# Mutating an antibody Fv against a bacterial BON domain-containing protein

Target, a bacterial BON domain-containing protein: MLQHNVPTPDGKLREIILATFASDSQIASSGLRVGVLNGIAHLGGAVDSLAQRNAAEELAKHVHGIRGVVNRIEAPGAPSPSRTINLDLDD

Starting Fv, with heavy and light chains each numbered sequentially: VH: EVQLVESGGGLVQPKGSLKLSCAASGFTFSSYYMNWVRQAPGKGLEWVARINTKSNSYATYYADSVKDRFTISRDDSQSMLYLQMNNLKTEDTAMYYCVRAWLLDDRDGRGGIFAYWGQGTLVTVSA VL: DIQMTQSTSSLSASLGDRVTISCRASQDIGRELNWYQQKPDGTVKVLIYYAMILYSGVPSRFSGSGSGTDYSLTISNLEQEDIATYFCQQGLSLPVTFGGGTKLEIK

This is the structural model for those sequences.
Amino acid sequence: MLQHNVPTPDGKLREIILATFASDSQIASSGLRVGVLNGIAHLGGAVDSLAQRNAAEELAKHVHGIRGVVNRIEAPGAPSPSRTINLDLDD
Amino acid sequence: EVQLVESGGGLVQPKGSLKLSCAASGFTFSSYYMNWVRQAPGKGLEWVARINTKSNSYATYYADSVKDRFTISRDDSQSMLYLQMNNLKTEDTAMYYCVRAWLLDDRDGRGGIFAYWGQGTLVTVSA
Amino acid sequence: DIQMTQSTSSLSASLGDRVTISCRASQDIGRELNWYQQKPDGTVKVLIYYAMILYSGVPSRFSGSGSGTDYSLTISNLEQEDIATYFCQQGLSLPVTFGGGTKLEIK
């Protein structure tokens, strides 16, 4: 019996994001770190370009159940070390 | 539901020893760094120790105030966290909380977020 | 070590008030700042993490703000159940450190 309205556990969301990253040719080899807390994805690690950094954020924020993304991935030309947060997802 | 239940507190004389336990349930215990935090009567919160997971070789970290006297350990098969306290001092009198940490970065040196706390167990060190 | 300072140790307010509790870090902590509520019975719960993200189940009358070294917790429309001591905590580095706490009383 399925229980509707039960939030996906943070651990399951993390696994889904990691699998999504592993399937994406732009970022699959980047060794990105992912944490999920209270439905918010936290991304860390380093990539070679802003494009890769942005791709990781977009993939994570479109995972069903993710309420927002904190992007701490380092890349050339990325914003200063104040950590970027994106909580403008609806709901 | 995440639950953390501490036990083993009590009255002990200075230079004595005591071992605290924390029974964890409702989550995959072996996947999380675990901490002890204490609060002396009428005082604020003080972090005591952390133990990492198997993937980080169970690395341990201690506050300077307890280093070399306290030993944090875990039993992942029983979902148990422990704090062995030796050479106890009156300033160790406190409520001791079992705390699950959440960390993005599992490299050494990160502090983390303490989202789940037990109810605490009282340790009184009195002559 | 990173020292966390809550300059106000106690605060009295009336039901329905807006209160703000301040916390200062001895160095830039990059919003790795968490807020905890400790009820009189000793129960501790996380309210806010990463300076401003509300934890699940926490009423929306709680909010957090700040960056760098200066952070604050705001409680709007104060309720009786908000009688508690509030602690900030930096999550950037070991050793983990807490502010000294701000005890909130309803007058």

All structures came from computer models, and their binding effects were predicted rather than measured.

## Trial 1: heavy L104F; light R31N, Y49Q, Y50E

With heavy L104F and light R31N, Y49Q and Y50E, the Fv was predicted to bind far better. In CDR-H3, heavy L104 had rested on target V34 and H42; the larger, flat phenylalanine also covered R33, G35, L43, G44 and R72.

Light Q49, a framework residue, traded tyrosine's hydrogen bond to the target L37 backbone for one to N38. In CDR-L2, light E50 gave up packing against target V70, R83 and I85 to hydrogen-bond with H42. Light N31 settled against target I85 as light M52 drew away. The ring's broad coverage plausibly helped, though no mutation was isolated. All four were carried forward as the running best.

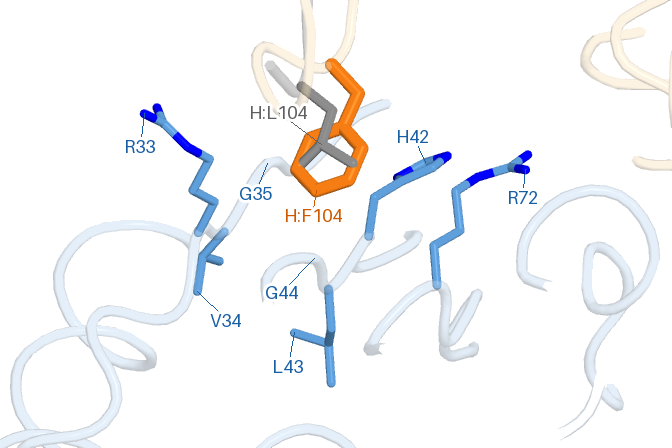
Heavy L104F, with the old side chain gray, the new one orange, and target residues including V34, H42 and R72 blue. Only one of the repeated predictions is pictured each time, with dashes for its possible hydrogen bonds; some don't hold up in repeat predictions, and the text doesn't count them.

## Trial 2: light G30D, Y55W

Light G30D and Y55W had a positive predicted effect. In CDR-L1, light G30 had only grazed the target, whereas aspartate formed salt bridges with target R72 and R83, plus a backbone hydrogen bond to R83. In CDR-L2, light W55 extended the tyrosine's packing from target N38 to L37. Heavy W102 lost its hydrogen bond to the target V36 backbone, but complementary charge and added packing probably outweighed that. Both mutations joined the running best.

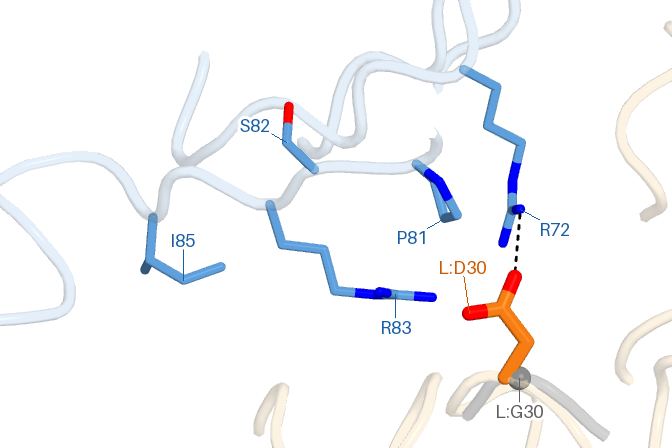
Light G30D beside target R72, P81, S82, R83 and I85.

## Trial 3: heavy F104E; light Q49L, M52S, L54Q

Heavy F104E with light Q49L, M52S and L54Q was predicted to bind much worse than the running best. In a shifted pose, heavy E104 paired with target R14 and R33, but these salt bridges apparently could not replace the ring's packing. Nonpolar light L49 also lost the hydrogen bond to target N38, and light Q54 lost a backbone bond to target R67. None was kept.

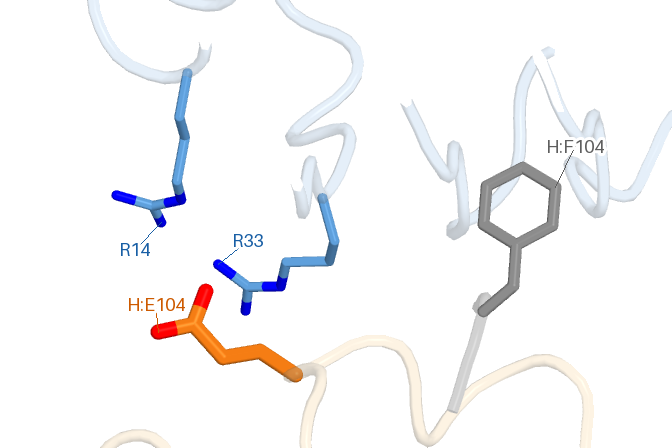
Heavy F104E near target R14 and R33, with the old binder laid onto the new pose.

## Trial 4: heavy F104Q, D106S; light D30Q, E32Q

The predicted effect of heavy F104Q and D106S with light D30Q and E32Q was strongly negative. The variant could not be placed confidently, so only the old contacts offered clues. It lacked both the ring that lay across the target's strands and the light-chain acids that paired with target R72, and either loss could have mattered.

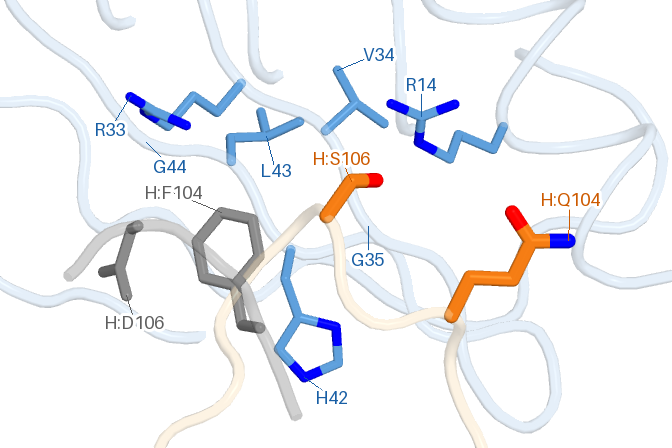
Heavy F104Q and D106S laid onto the earlier pose, with target residues including R33 and H42.

## Trial 5: heavy F104Q, D105W, D106R; light S56V

Combining heavy F104Q, D105W and D106R with light S56V gave far worse predicted binding. No reliable pose emerged. Besides removing the phenylalanine, the mutations made CDR-H3 more positive near target R33 and R72, which would be expected to repel it.

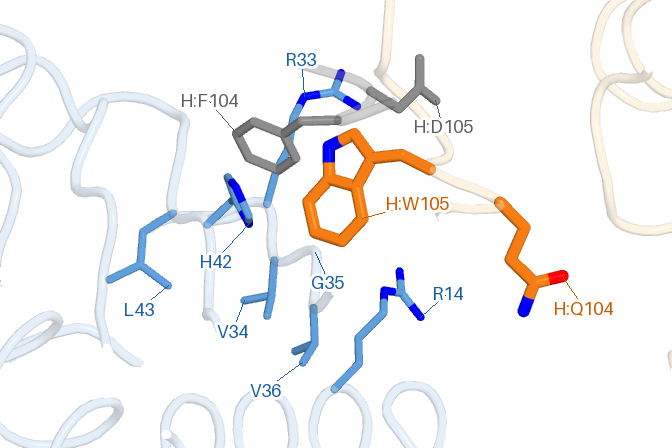
Heavy F104Q and D105W laid onto the earlier pose, with target residues including R14, R33 and H42.

## Trial 6: heavy F104L, D105Y, R110N; light D30L

Heavy F104L, D105Y and R110N with light D30L had a large negative predicted effect. The pose moved, heavy L104 packed only against target H42, and light L30 lost the aspartate's salt bridges. Heavy Y105 gained packing and a hydrogen bond with target R72, and heavy N110 removed a like charge near that arginine, seemingly too little compensation.

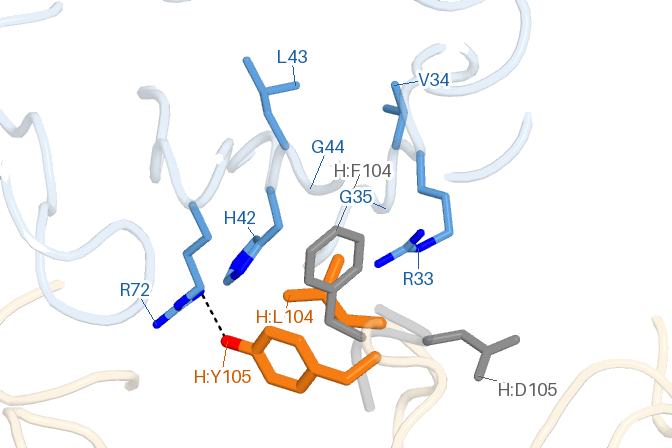
Heavy F104L and D105Y with target residues including R33, H42 and R72.

## Trial 7: heavy D106G; light Q49Y, E50Y, M52S

The variant carrying heavy D106G and light Q49Y, E50Y and M52S was predicted to bind far worse. Its placement was too uncertain to read new contacts. Restoring the starting tyrosines removed the side chains that had hydrogen-bonded to target N38 and H42, one possible cause.

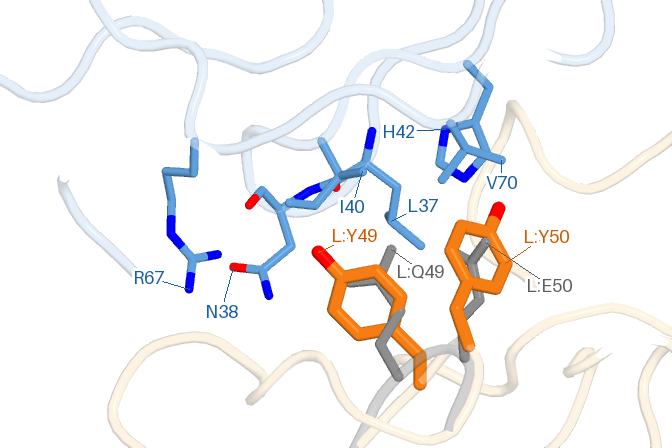
Light E50Y and Q49Y laid onto the earlier pose, with target residues including L37, N38 and H42.

## Trial 8: heavy D106G; light A51E

For heavy D106G with light A51E, the predicted effect was sharply negative. Heavy D106 had only brushed the target, and glycine made no lasting contact. Light E51 gained a salt bridge to target R83, while light D30 lost its backbone bond to that residue and other hydrogen bonds appeared. These contacts did not explain the drop; a loosened CDR-H3 or crowded light-chain acids were possibilities.

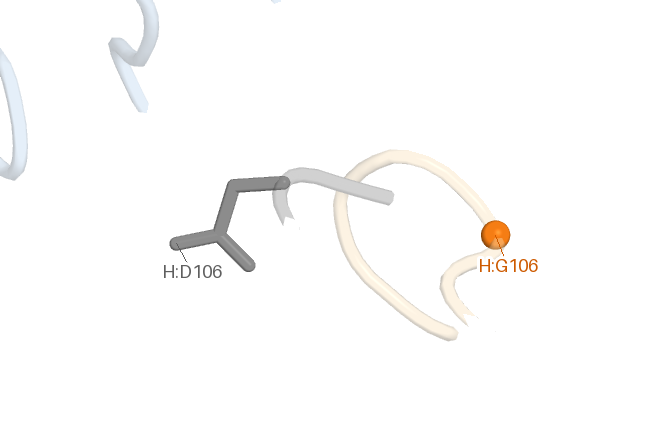
Heavy D106G, with the old binder laid onto the new pose and no target residue near enough to draw.

## Trial 9: heavy I113V, A115P; light Q49Y, E50Y

Predicted binding was much worse with heavy I113V and A115P plus light Q49Y and E50Y. The shorter heavy V113 scarcely reached target L37. The tyrosines recovered contacts with target L37, V70 and I85 but gave up the hydrogen bonds to N38 and H42, and light D30 lost its salt bridge to target R72. The smaller polar pair seemed the better fit, although the CDR-H3 mutations may have contributed.

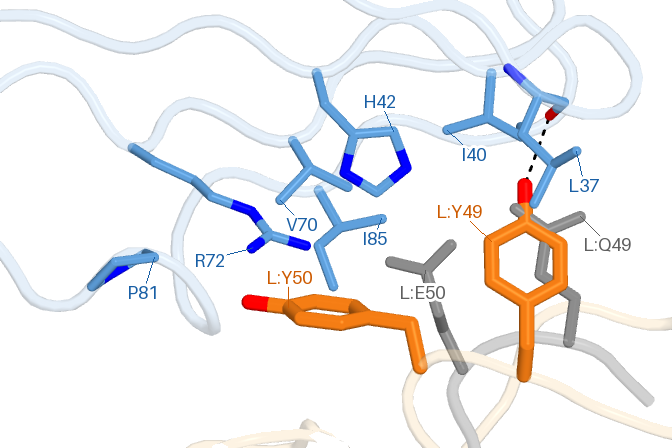
Light Q49Y and E50Y with target residues including L37, H42, V70 and I85.

## Trial 10: light Q49F, A51E

Light Q49F and A51E together had a strongly negative predicted effect. There was no trustworthy pose to inspect. Phenylalanine could not have supplied glutamine's hydrogen bond to target N38, but its effect could not be separated from that of the extra acid.

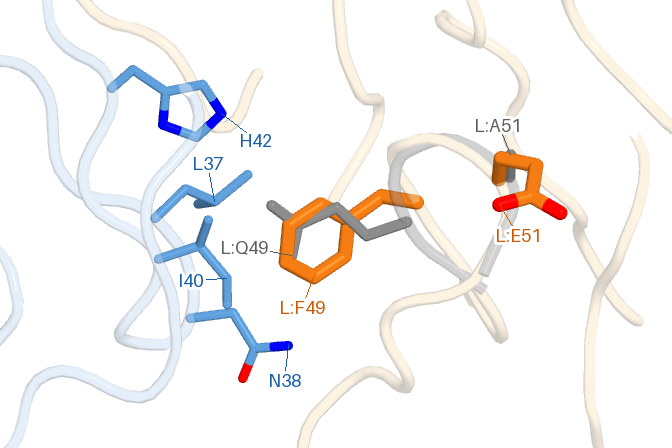
Light Q49F and A51E laid onto the earlier pose, with target L37, N38, I40 and H42.

## Trial 11: heavy F104Y, D106E, R110P; light N31E

With heavy F104Y, D106E and R110P and light N31E, the Fv was predicted to bind far worse. In an altered pose, heavy P110 lay against target H42, while heavy Y104 and light E31 had no stable contacts. Tyrosine's hydroxyl may have been hard to bury at the phenylalanine site, or proline may have reshaped the loop.

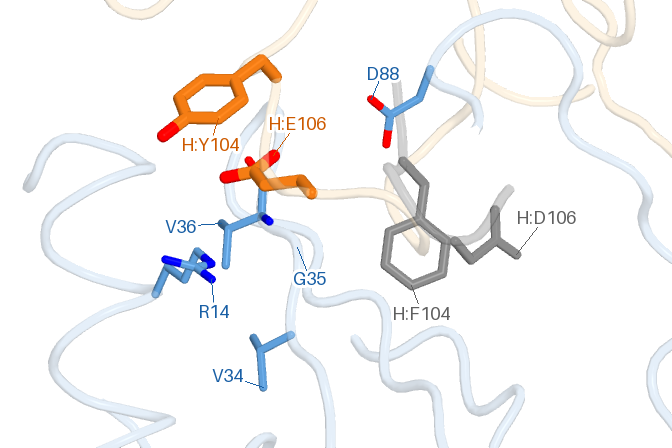
Heavy F104Y and D106E with target residues including R14 and V34, the old binder laid onto the new pose.

## Trial 12: heavy F104L, D105E, D106S; light L54N

Heavy F104L, D105E and D106S with light L54N made predicted binding much worse. The pose shifted, and leucine again packed only against target H42. Heavy E105 gained a salt bridge to target R33, and light N54 preserved the backbone bonds to target N38 and R67. The missing ring and weakened light-chain contacts with target R83 were therefore the likelier causes.

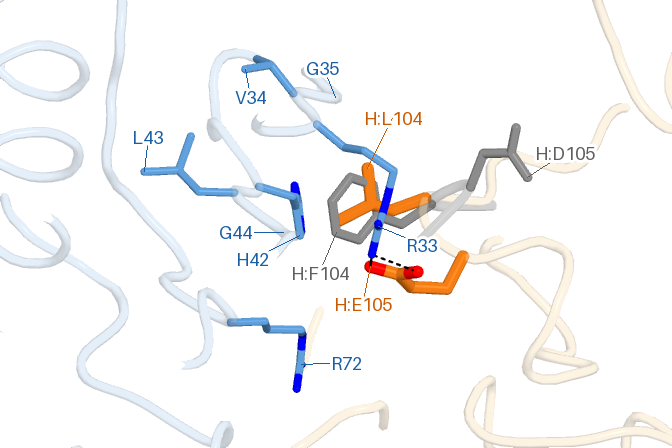
Heavy F104L and D105E with target residues including R33, H42 and R72.

## Trial 13: heavy R107S; light Q49F

The predicted effect of heavy R107S with light Q49F was large and negative. Heavy position 107 contributed little contact before or after. Light F49 lay against target L37 and H42 without bonding to N38, and light E50 exchanged its hydrogen bond to target H42 for a salt bridge with R72. The ring appeared to disturb the neighbouring polar contacts.

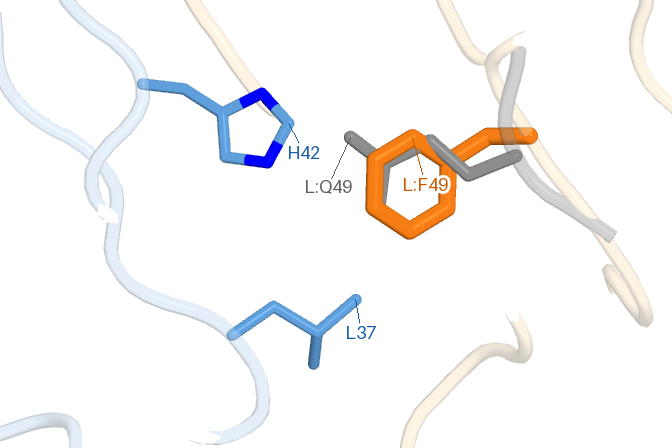
Light Q49F near target L37 and H42, with the old binder laid onto the new pose.

## Trial 14: heavy S57N; light Q49F

Paired with heavy S57N, light Q49F was predicted to bind far worse. The pose was uncertain. Heavy S57, in CDR-H2, had made no consistent target contact, so suspicion fell mainly on the loss of light Q49.

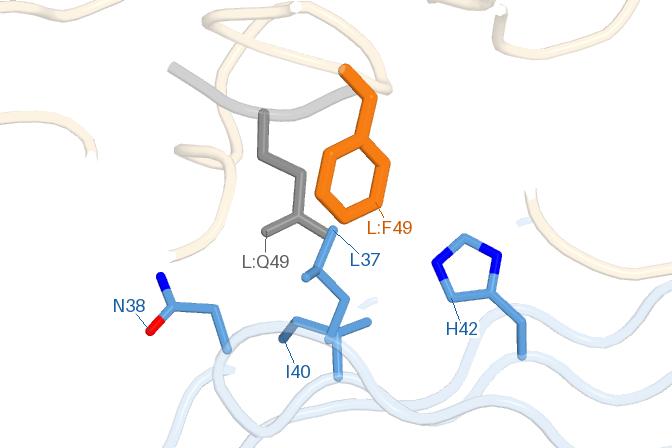
Light Q49F with target L37, N38, I40 and H42.

## Trial 15: heavy R110F; light Q49F

Heavy R110F with light Q49F had a strongly negative predicted effect. Heavy F110 replaced a like-charge approach to target R72 with packing against H42, G44 and R72. However, heavy F104 lost its packing on that arginine and light D30 its salt bridge, suggesting competition for the same surface. Light F49 rested on target N38 and I40, and the hydrogen bonds from light positions 49 and 50 were gone.

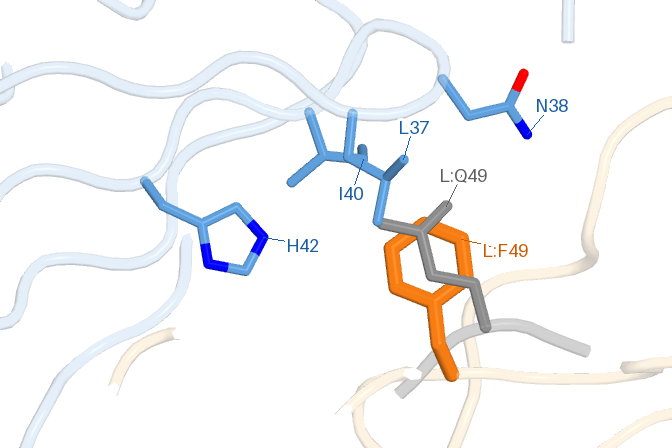
Light Q49F beside target L37, N38, I40 and H42.

## Trial 16: heavy N56S; light Q49F

The Fv with heavy N56S and light Q49F was predicted to bind much worse. No dependable pose was found. Heavy N56, in CDR-H2, had not steadily engaged the target, again pointing to light Q49F, although that mutation was never tested alone.

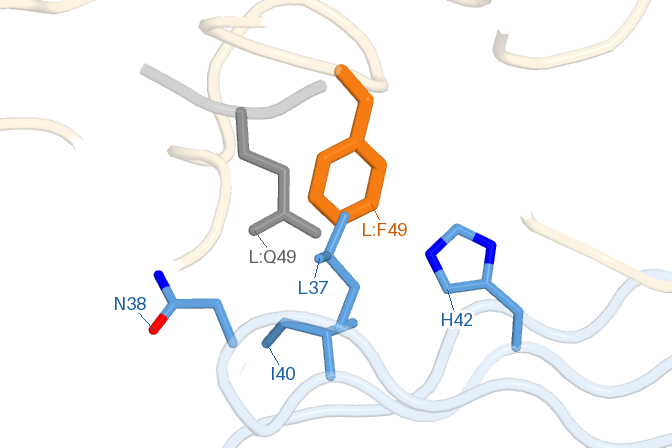
Light Q49F shown with target L37, N38, I40 and H42.

## The overall best and what this target wants

The design from trial 2 was the overall best, carrying heavy L104F and light G30D, R31N, Y49Q, Y50E and Y55W. It was predicted to bind far better than the start, with moderate confidence in its modelled interface.

Final sequence: VH: EVQLVESGGGLVQPKGSLKLSCAASGFTFSSYYMNWVRQAPGKGLEWVARINTKSNSYATYYADSVKDRFTISRDDSQSMLYLQMNNLKTEDTAMYYCVRAWLFDDRDGRGGIFAYWGQGTLVTVSA VL: DIQMTQSTSSLSASLGDRVTISCRASQDIDNELNWYQQKPDGTVKVLIQEAMILWSGVPSRFSGSGSGTDYSLTISNLEQEDIATYFCQQGLSLPVTFGGGTKLEIK

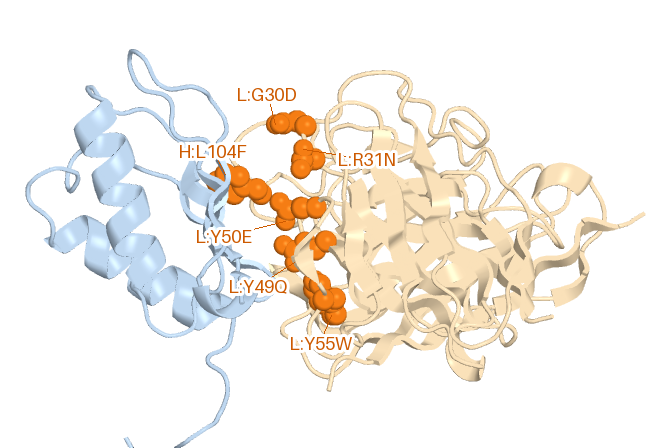
The final complex, with the target pale blue, the binder pale orange and the mutated side chains as orange spheres.

The predictions favored aromatic packing on the target's strands, from heavy W102 over target G35 to L37 and H42, and heavy F104 over target R33 to G35 and H42 to G44. Heavy I113 and light W55 added hydrophobic contact with target L37, and light I53 with target I40 and I85.

Around that core, they favored well-placed polar groups: acids at light 30 and 32 facing target R72, with light D30 also reaching target R83; glutamine at light 49 for target N38; and glutamate at light 50 for target H42. Light L54 and S56 added backbone hydrogen bonds to target N38.

They disfavored every variant that replaced heavy F104 or light D30, put leucine or an aromatic at light 49, or carried light A51E or a mutation of heavy D106. Those mutations always came with others, so individual blame remained an inference. New salt bridges gave no predicted gain when existing packing or hydrogen bonds were lost alongside them.